Nanobody variants against MhqR

The target is the bacterial HTH-type transcriptional regulator MhqR: MKPRWLTAEEQRTWRAYRDLSLLLEDTLDQQLRHDAGLSHLYYSVLVFLSEAPDRRLRMTDLAEQLKVARSRLTYVIGRMVGEGWVCREGNSGDKRGQLAVLTDVGMAVLENAAPGHAATVRATVFDRLTPEQVHAFGEACETILAGLTDPDGPITNPPWRR

We start from this nanobody, numbered sequentially along its chain: QWQLVESGGGLVQAGGSLRLSCTASGFSVSGYPMAWYRQTAGNEREWVAFIFSLGNIDYAKSVKGRFTISRDNAKNTVYLQMNSLKPEDTAVYYCATKGSGFFKGGFDHWGQGTPVTVSS

Computed backbone of the complex, before any changes:
């Protein structure tokens, strides 16, 4: 197949998005480390567990939601267990179905960190945008995400995975 | 502005089936975690089924294998298919979502509930 190269405008947009994703992640991670003593990844683990029924998730589901390798998640959870924020449960005798469980200490860490984190997202992203830009950005993100998460679509089932 | 409206509840014999619907307005169900909870009189709401924002699904042990959660993005609706119903499934069923995103824990938007009665 012949490649269809990005247009000049598409290339500028792609470079802006790439740089934005890298710099924003770094800014949020530094904010959380400075203000709450936790990485952005640790914060995300706390959030997903807090959203889960009974504050617990299978390790496989948590890794899929975070889009991290299982080995990286195992390391991160081990560190968070050492802090008392998370514990592990062997459930129903299924050794492969081990659960990560948010403790009351971990929930308090999340609750203390959340206001400063939200303020940073507001200051770095939404306070800089017009309402029209927020809407257009949201629509673009949702359109791209729909393609990435459609189990029957060409992006989630591309030729190189067949 | 965000609303969740449950429907499909009713009276059914043990061993029967019901399909509950939860129709959302003000937001797209595809972008948010969605859950079904149920409540009997005098008790706290208990979790039944959960669909993560990216599509992974989980169930309470008491309903696994009998209940199925699904999502129809075109109709902005989440379903709970309840098969092999038992009298202990009798409850008011609630649909819920979380509007606060990555900044607060817990579900904060709830429907009004749809009652389900399973007779023996």
């Amino acid at each position: 197949m012949k490649p269809r190269w990005l247009t000049a405008e598409e290339q500028r947009t792609w470079r802006a998005y790439r740089d934005l994703s890298l710099l924003l992640e770094d800014t949020l991670d530094q904010q959380l480390r400075h203000d709450a003593g936790l990485s952005h990844l640790y914060y995300s683990v706390l959030v997903f567990l807090s959203e889960a029924p009974d504050r617990r998730l299978r390790m496989t589901d948590l890794a899929e939601q975070l889009k991290v390798a299982r080995s990286r998640l195992t390391y991160v959870i081990g560190r968070m267990v050492g802090e008392g924020w998370v514990c592990r449960e062997g459930n129903s005798g299924d050794k492969r179905g081990q659960l990560a469980v948010l403790t009351d200490v971990g929930m308090a860490v999340l609750e203390n960190a959340a206001p400063g984190h939200a303020a940073t997202v507001r200051a770095t992203v939404f306070d800089r945008l017009t309402p029209e830009q927020v809407h257009a950005f949201g629509e673009a993100c949702e359109t791209i995400l729909a393609g990435l998460t459609d189990p029957d679509g060409p992006i989630t089932n591309p030729p190189w995975r067949r | 502005q965000w609303q969740l409206v449950e429907s499909g509840g009713g009276l059914v014999q043990a061993g029967g089936s019901l399909r509950l619907s939860c129709t959302a307005s003000g937001f797209s169900v595809s972008g948010y975690p969605m859950a079904w909870y149920r409540q009997t009189a005098g008790n706290e709401r208990e979790w039944v089924a959960f669909i993560f924002s990216l599509g992974n699904i989980d169930y309470a042990k008491s309903v696994k294998g009998r209940f199925t959660i699904s999502r129809d993005n075109a109709k902005n609706t989440v379903y709970l298919q309840m098969n092999s119903l038992k009298p202990e499934d009798t409850a008011v069923y609630y649909c819920a979502t979380k509007g606060s995103g990555f900044f607060k824990g817990g579900f904060d938007h709830w429907g009004q509930g749809t009652p389900v009665t399973v007779s023996s």

All the structures and outcomes here are predicted by a model, and none is measured in an experiment.

1. We begin in CDR3 with F103S, which is computed to be neutral. The phenylalanine lies against a helical patch of the target made of H117, A118 and V121, whereas serine finds no lasting partner. The binder's F102 picks up target A118 while letting go of Y43 and V47, so this neighbor may partly fill in. The salt bridge from binder K98 to target E51 also disappears. We keep the starting design.

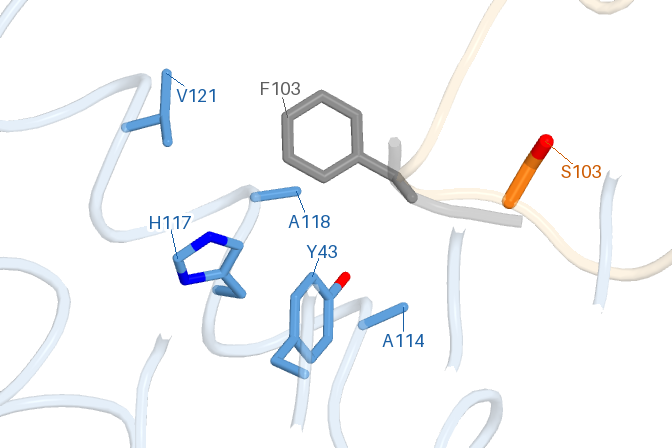
F103S, with the old side chain in gray, the new one in orange, and target Y43, A114, H117, A118 and V121 in blue. In every panel, a dashed line is a polar contact in that particular model; the text goes by what most predictions agree on, which may be fewer bonds.

2. Two CDR2 mutations, F50M and L54S, are together computed to be unfavorable. Beforehand, F50 rests on target E51 and P53, and L54 only grazes target Q65, K67 and T149. The variant cannot be placed reliably on MhqR. Losing a flat ring against proline could matter, but we cannot separate the two mutations.

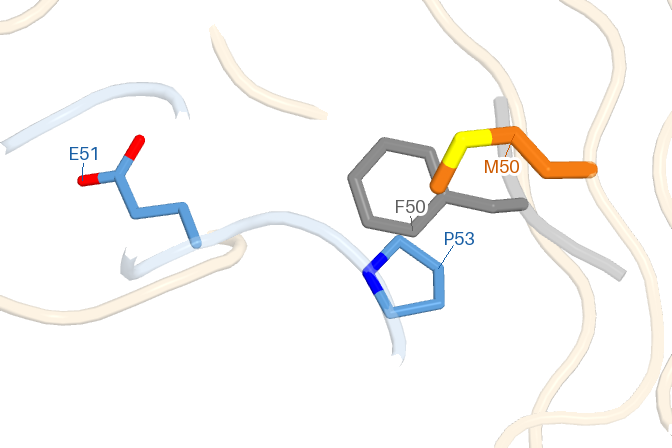
F50M beside target E51 and P53.

3. For F52Y, also in CDR2, the computed effect is neutral. Tyrosine keeps the ring's packing against target L57 and Q65 and reaches D61 as well. Nearby, target Q65 gains a contact with binder L54 and loses its hydrogen bond to binder N56. The hydroxyl seems to fit without adding much, and F52 stays.

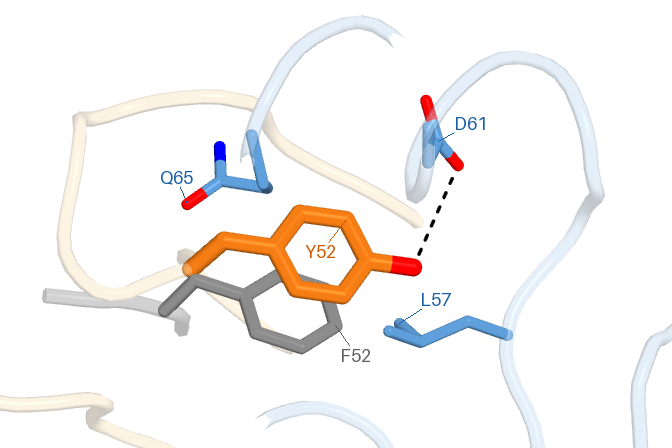
F52Y with target L57, D61 and Q65.

4. Pairing D58E in CDR2 with F103M in CDR3 is computed to be unfavorable. D58 starts out in a salt bridge with target R58, and F103 on the helix around target A118, but the variant has no dependable pose to compare. Glutamate keeps the charge, so its extra length may be a problem, though the methionine could also be responsible.

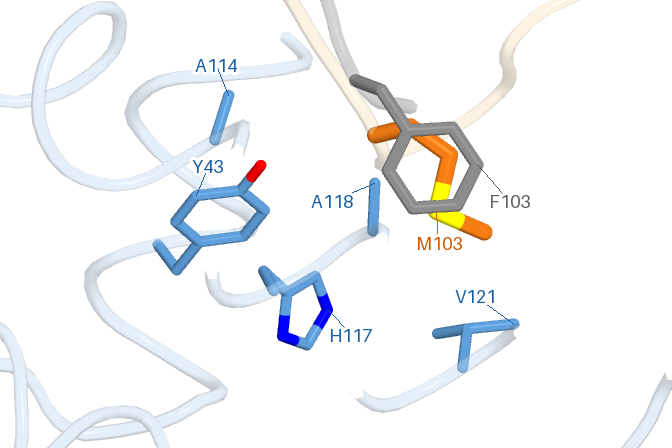
F103M near target Y43, A114, H117, A118 and V121.

5. Next is K98Y in CDR3, computed to be unfavorable. Lysine both packs against target E51 and pairs with its charge. With tyrosine, the model is unsure where the nanobody sits. A bulky, neutral ring plausibly suits this acidic spot less well than a flexible, positive chain.

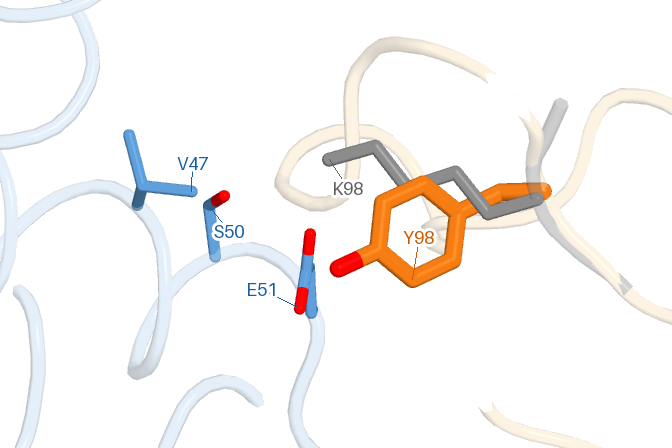
K98Y, laid onto the earlier design's pose, with target V47, S50 and E51.

6. Back at position 103, F103Y is computed to make no real difference. The ring leaves target H117, A118 and V121 for L110, and binder F102 moves from target V47 to H117. Binder F50 also loses touch with target E51. CDR3 apparently has more than one comparable arrangement, and the starting design remains the best design so far.

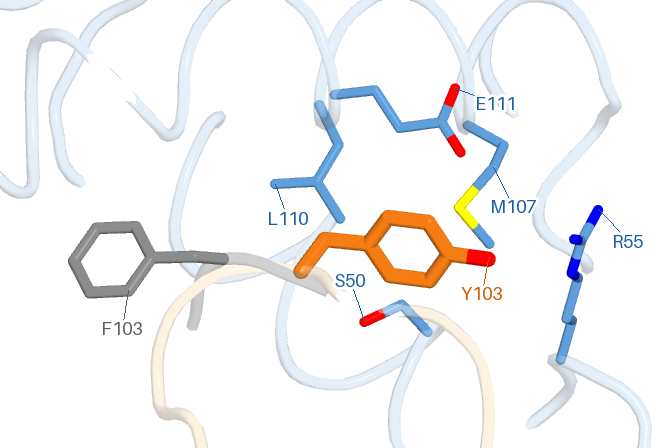
F103Y, with the old binder laid onto the new pose, near target S50, R55, M107, L110 and E111.

7. The combination of G31L in CDR1 and F103S is computed to be favorable. Glycine has no stable contact, while leucine reaches target E142, on a helix, and presumably covers the nonpolar stem of that side chain. S103 just brushes target E111. Binder K98 loses its salt bridge to target E51, and binder F102 its backbone hydrogen bond to target Y43. Since F103S alone is neutral in step 1, the gain points to G31L, at least alongside serine. We carry both mutations forward.

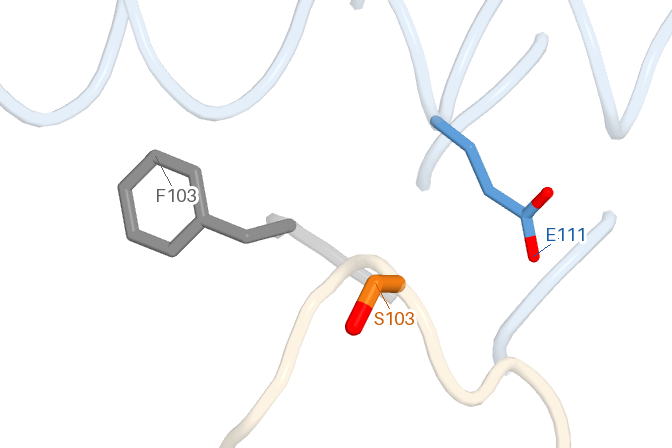
F103S, with the old binder laid onto the new pose, beside target E111.

8. Adding F107E in CDR3 is computed to be favorable. Phenylalanine only skims target E51 and P53, and glutamate makes no persistent contact with MhqR. Elsewhere, binder N56 stops packing against target E64. These contacts do not explain the gain. The variant with E107 becomes the best design so far.

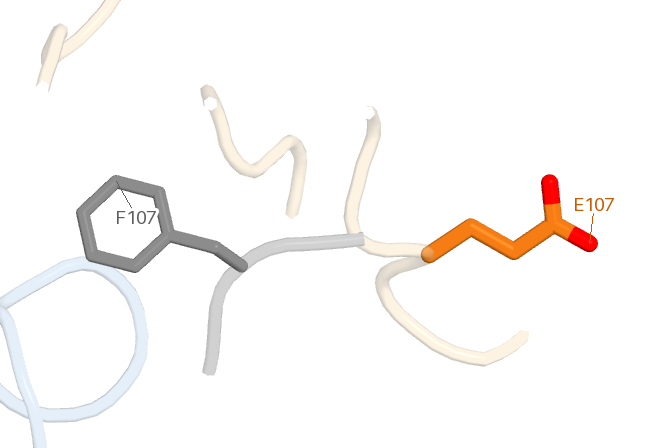
F107E, with the old binder laid onto the new pose and no target residue close enough to draw.

9. In this step, K98G is computed to be strongly unfavorable. Even without its salt bridge, the lysine still lies against target E51. Glycine removes the side chain, and no trustworthy pose emerges. Taken with K98Y, this suggests that lysine's long, slender shape matters, perhaps along with its charge. We keep K98.

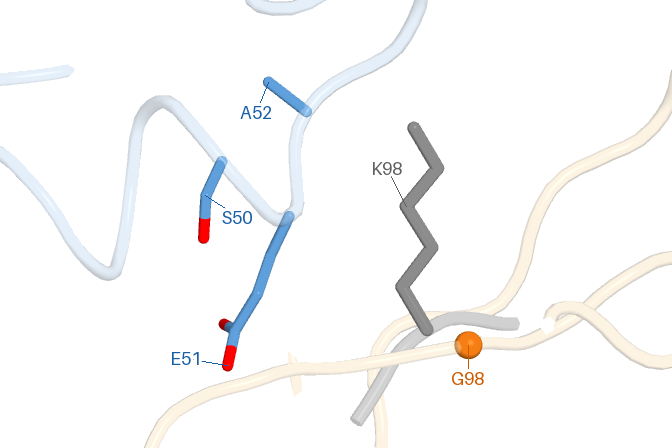
K98G with target S50, E51 and A52.

10. Now P33E in CDR1 comes with L54F in CDR2, and the computed result is very unfavorable. P33 sits against target E51, while L54 lightly touches target Q65, K67 and T149. The variant's placement is uncertain. A glutamate next to target E51 could be repelled, and losing proline could loosen the loop, but the larger residue at 54 may contribute too.

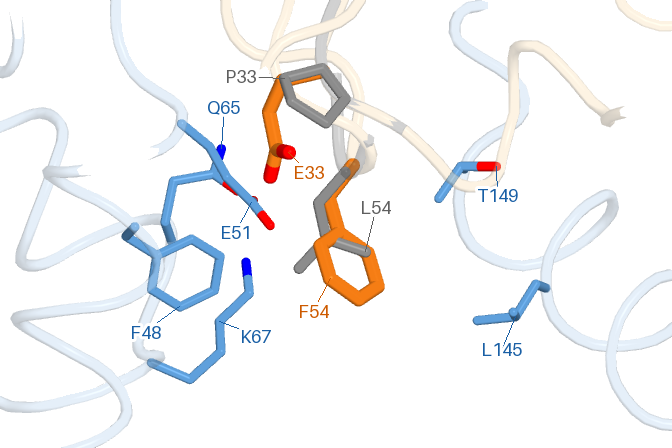
P33E and L54F, laid onto the earlier design's pose, with target F48, E51, Q65, K67, L145 and T149.

11. The CDR2 mutation N56V is computed to be strongly favorable. At this point asparagine touches target D61 and hydrogen bonds to it. Valine gives up that bond and nestles against D61, E64 and Q65 along the target helix. Binder F52 also gains contact with target A52, and binder L54 with target Q65. Polar side chains have carbon stems, and a compact hydrophobic group probably fits well among them. V56 joins the best design so far.

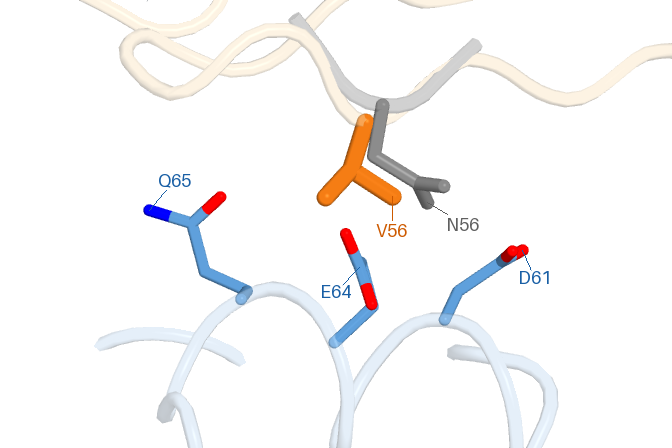
N56V with target D61, E64 and Q65.

12. Together, S53I and I57F in CDR2 are computed to be highly unfavorable. Serine makes only a glancing contact with target Q65, and isoleucine does no more than graze Q65 and T149. At 57, a faint contact with target D61 disappears. Such small changes at the interface leave the large penalty unexplained, and we keep neither mutation.

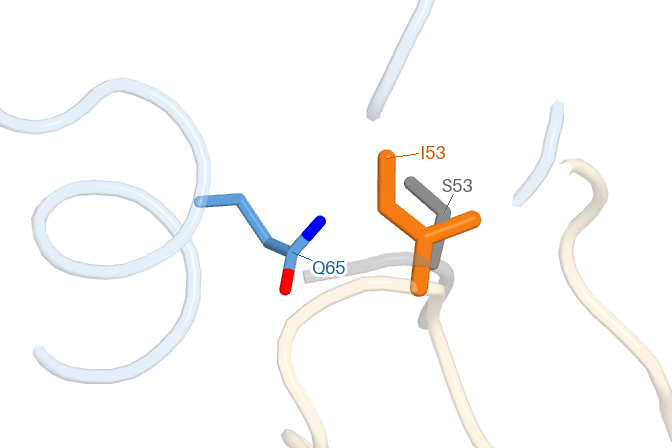
S53I beside target Q65.

13. With F102W in CDR3, the computed outcome is essentially unchanged. By now F102 covers target H117, A118 and V121, the patch that F103 occupies in the starting design. Tryptophan retains H117 and V121 but not A118. Either aromatic side chain appears to serve, with no reward for extra size, so F102 stays.

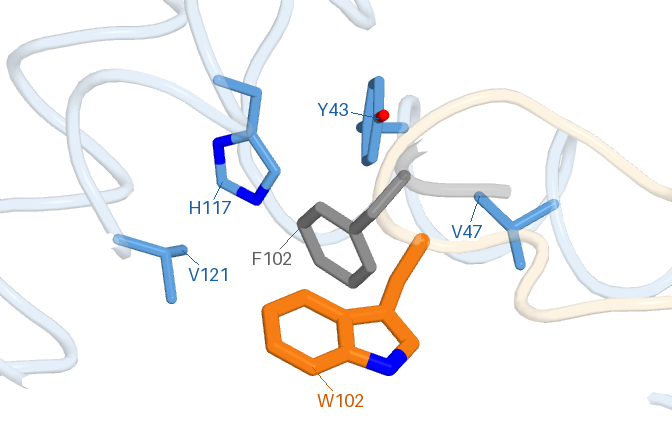
F102W, with the old binder laid onto the new pose, near target Y43, V47, H117 and V121.

14. D58Y, in CDR2, is computed to be strongly unfavorable. Aspartate forms a salt bridge with target R58, despite lying against the similarly charged D61. Tyrosine spreads over target P53, L57, R58 and D61, and hydrogen bonds to D61 and the R58 backbone. Binder S28 and W47 gain hydrogen bonds to target E142 and D54 respectively, while binder F50 loses target L57. The new contacts apparently cannot make up for the lost charge pair and disturbed packing. We retain D58.

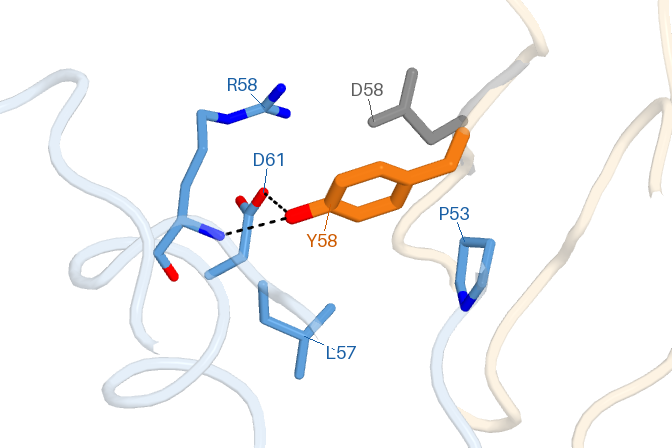
D58Y, with the old binder laid onto the new pose, among target P53, L57, R58 and D61.

15. At position 56, V56Y is computed to be very unfavorable. Valine fits against target D61, E64 and Q65. Tyrosine keeps E64 and Q65 but trades D61 for K67, hydrogen bonding to that lysine and to the E64 backbone. As with asparagine, hydrogen bonds here seem to be worth less than valine's compact fit against the helix.

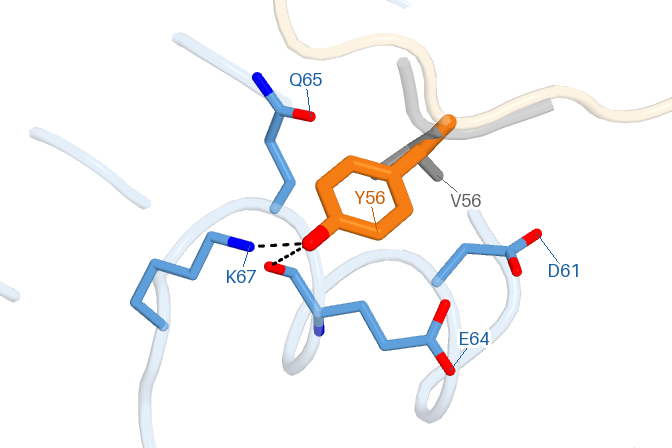
V56Y with target D61, E64, Q65 and K67.

The best design overall comes from step 11, carries G31L, N56V, F103S and F107E, and is computed to be far more favorable than the start: QWQLVESGGGLVQAGGSLRLSCTASGFSVSLYPMAWYRQTAGNEREWVAFIFSLGVIDYAKSVKGRFTISRDNAKNTVYLQMNSLKPEDTAVYYCATKGSGFSKGGEDHWGQGTPVTVSS

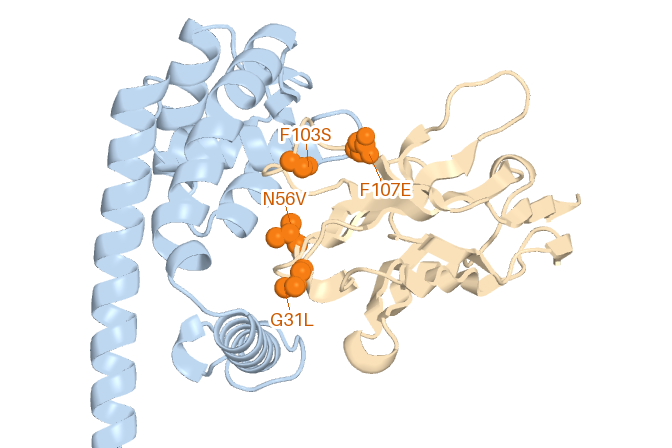
The whole final complex, with MhqR in pale blue, the nanobody in pale orange, and the side chains that differ from the start as orange spheres.

So what does MhqR want from a binder? The predicted interface centers on CDR2 and the neighboring framework, where the binder's aromatic W47, F50 and F52 cover the target surface around P53 and L57. Beside them, the predictions favor a compact, hydrophobic valine at 56 against target D61, E64 and Q65, and an aspartate at 58 facing target R58.

In the other loops, they favor leucine at 31 against target E142 and lysine at 98 against target E51, which binder P33 also touches. An aromatic residue at 102 covers the target helix at H117 and V121. Position 103 tolerates serine or tyrosine, and glutamate is preferred to phenylalanine at 107 for reasons the contacts do not show.

The predictions argue against tyrosine at 56, 58 or 98 and glycine at 98. They also disfavor F50M with L54S, D58E with F103M, P33E with L54F, and S53I with I57F, though only as pairs. Added bulk and new hydrogen bonds deserve caution, because at 56 and 58 they accompany a much poorer predicted design.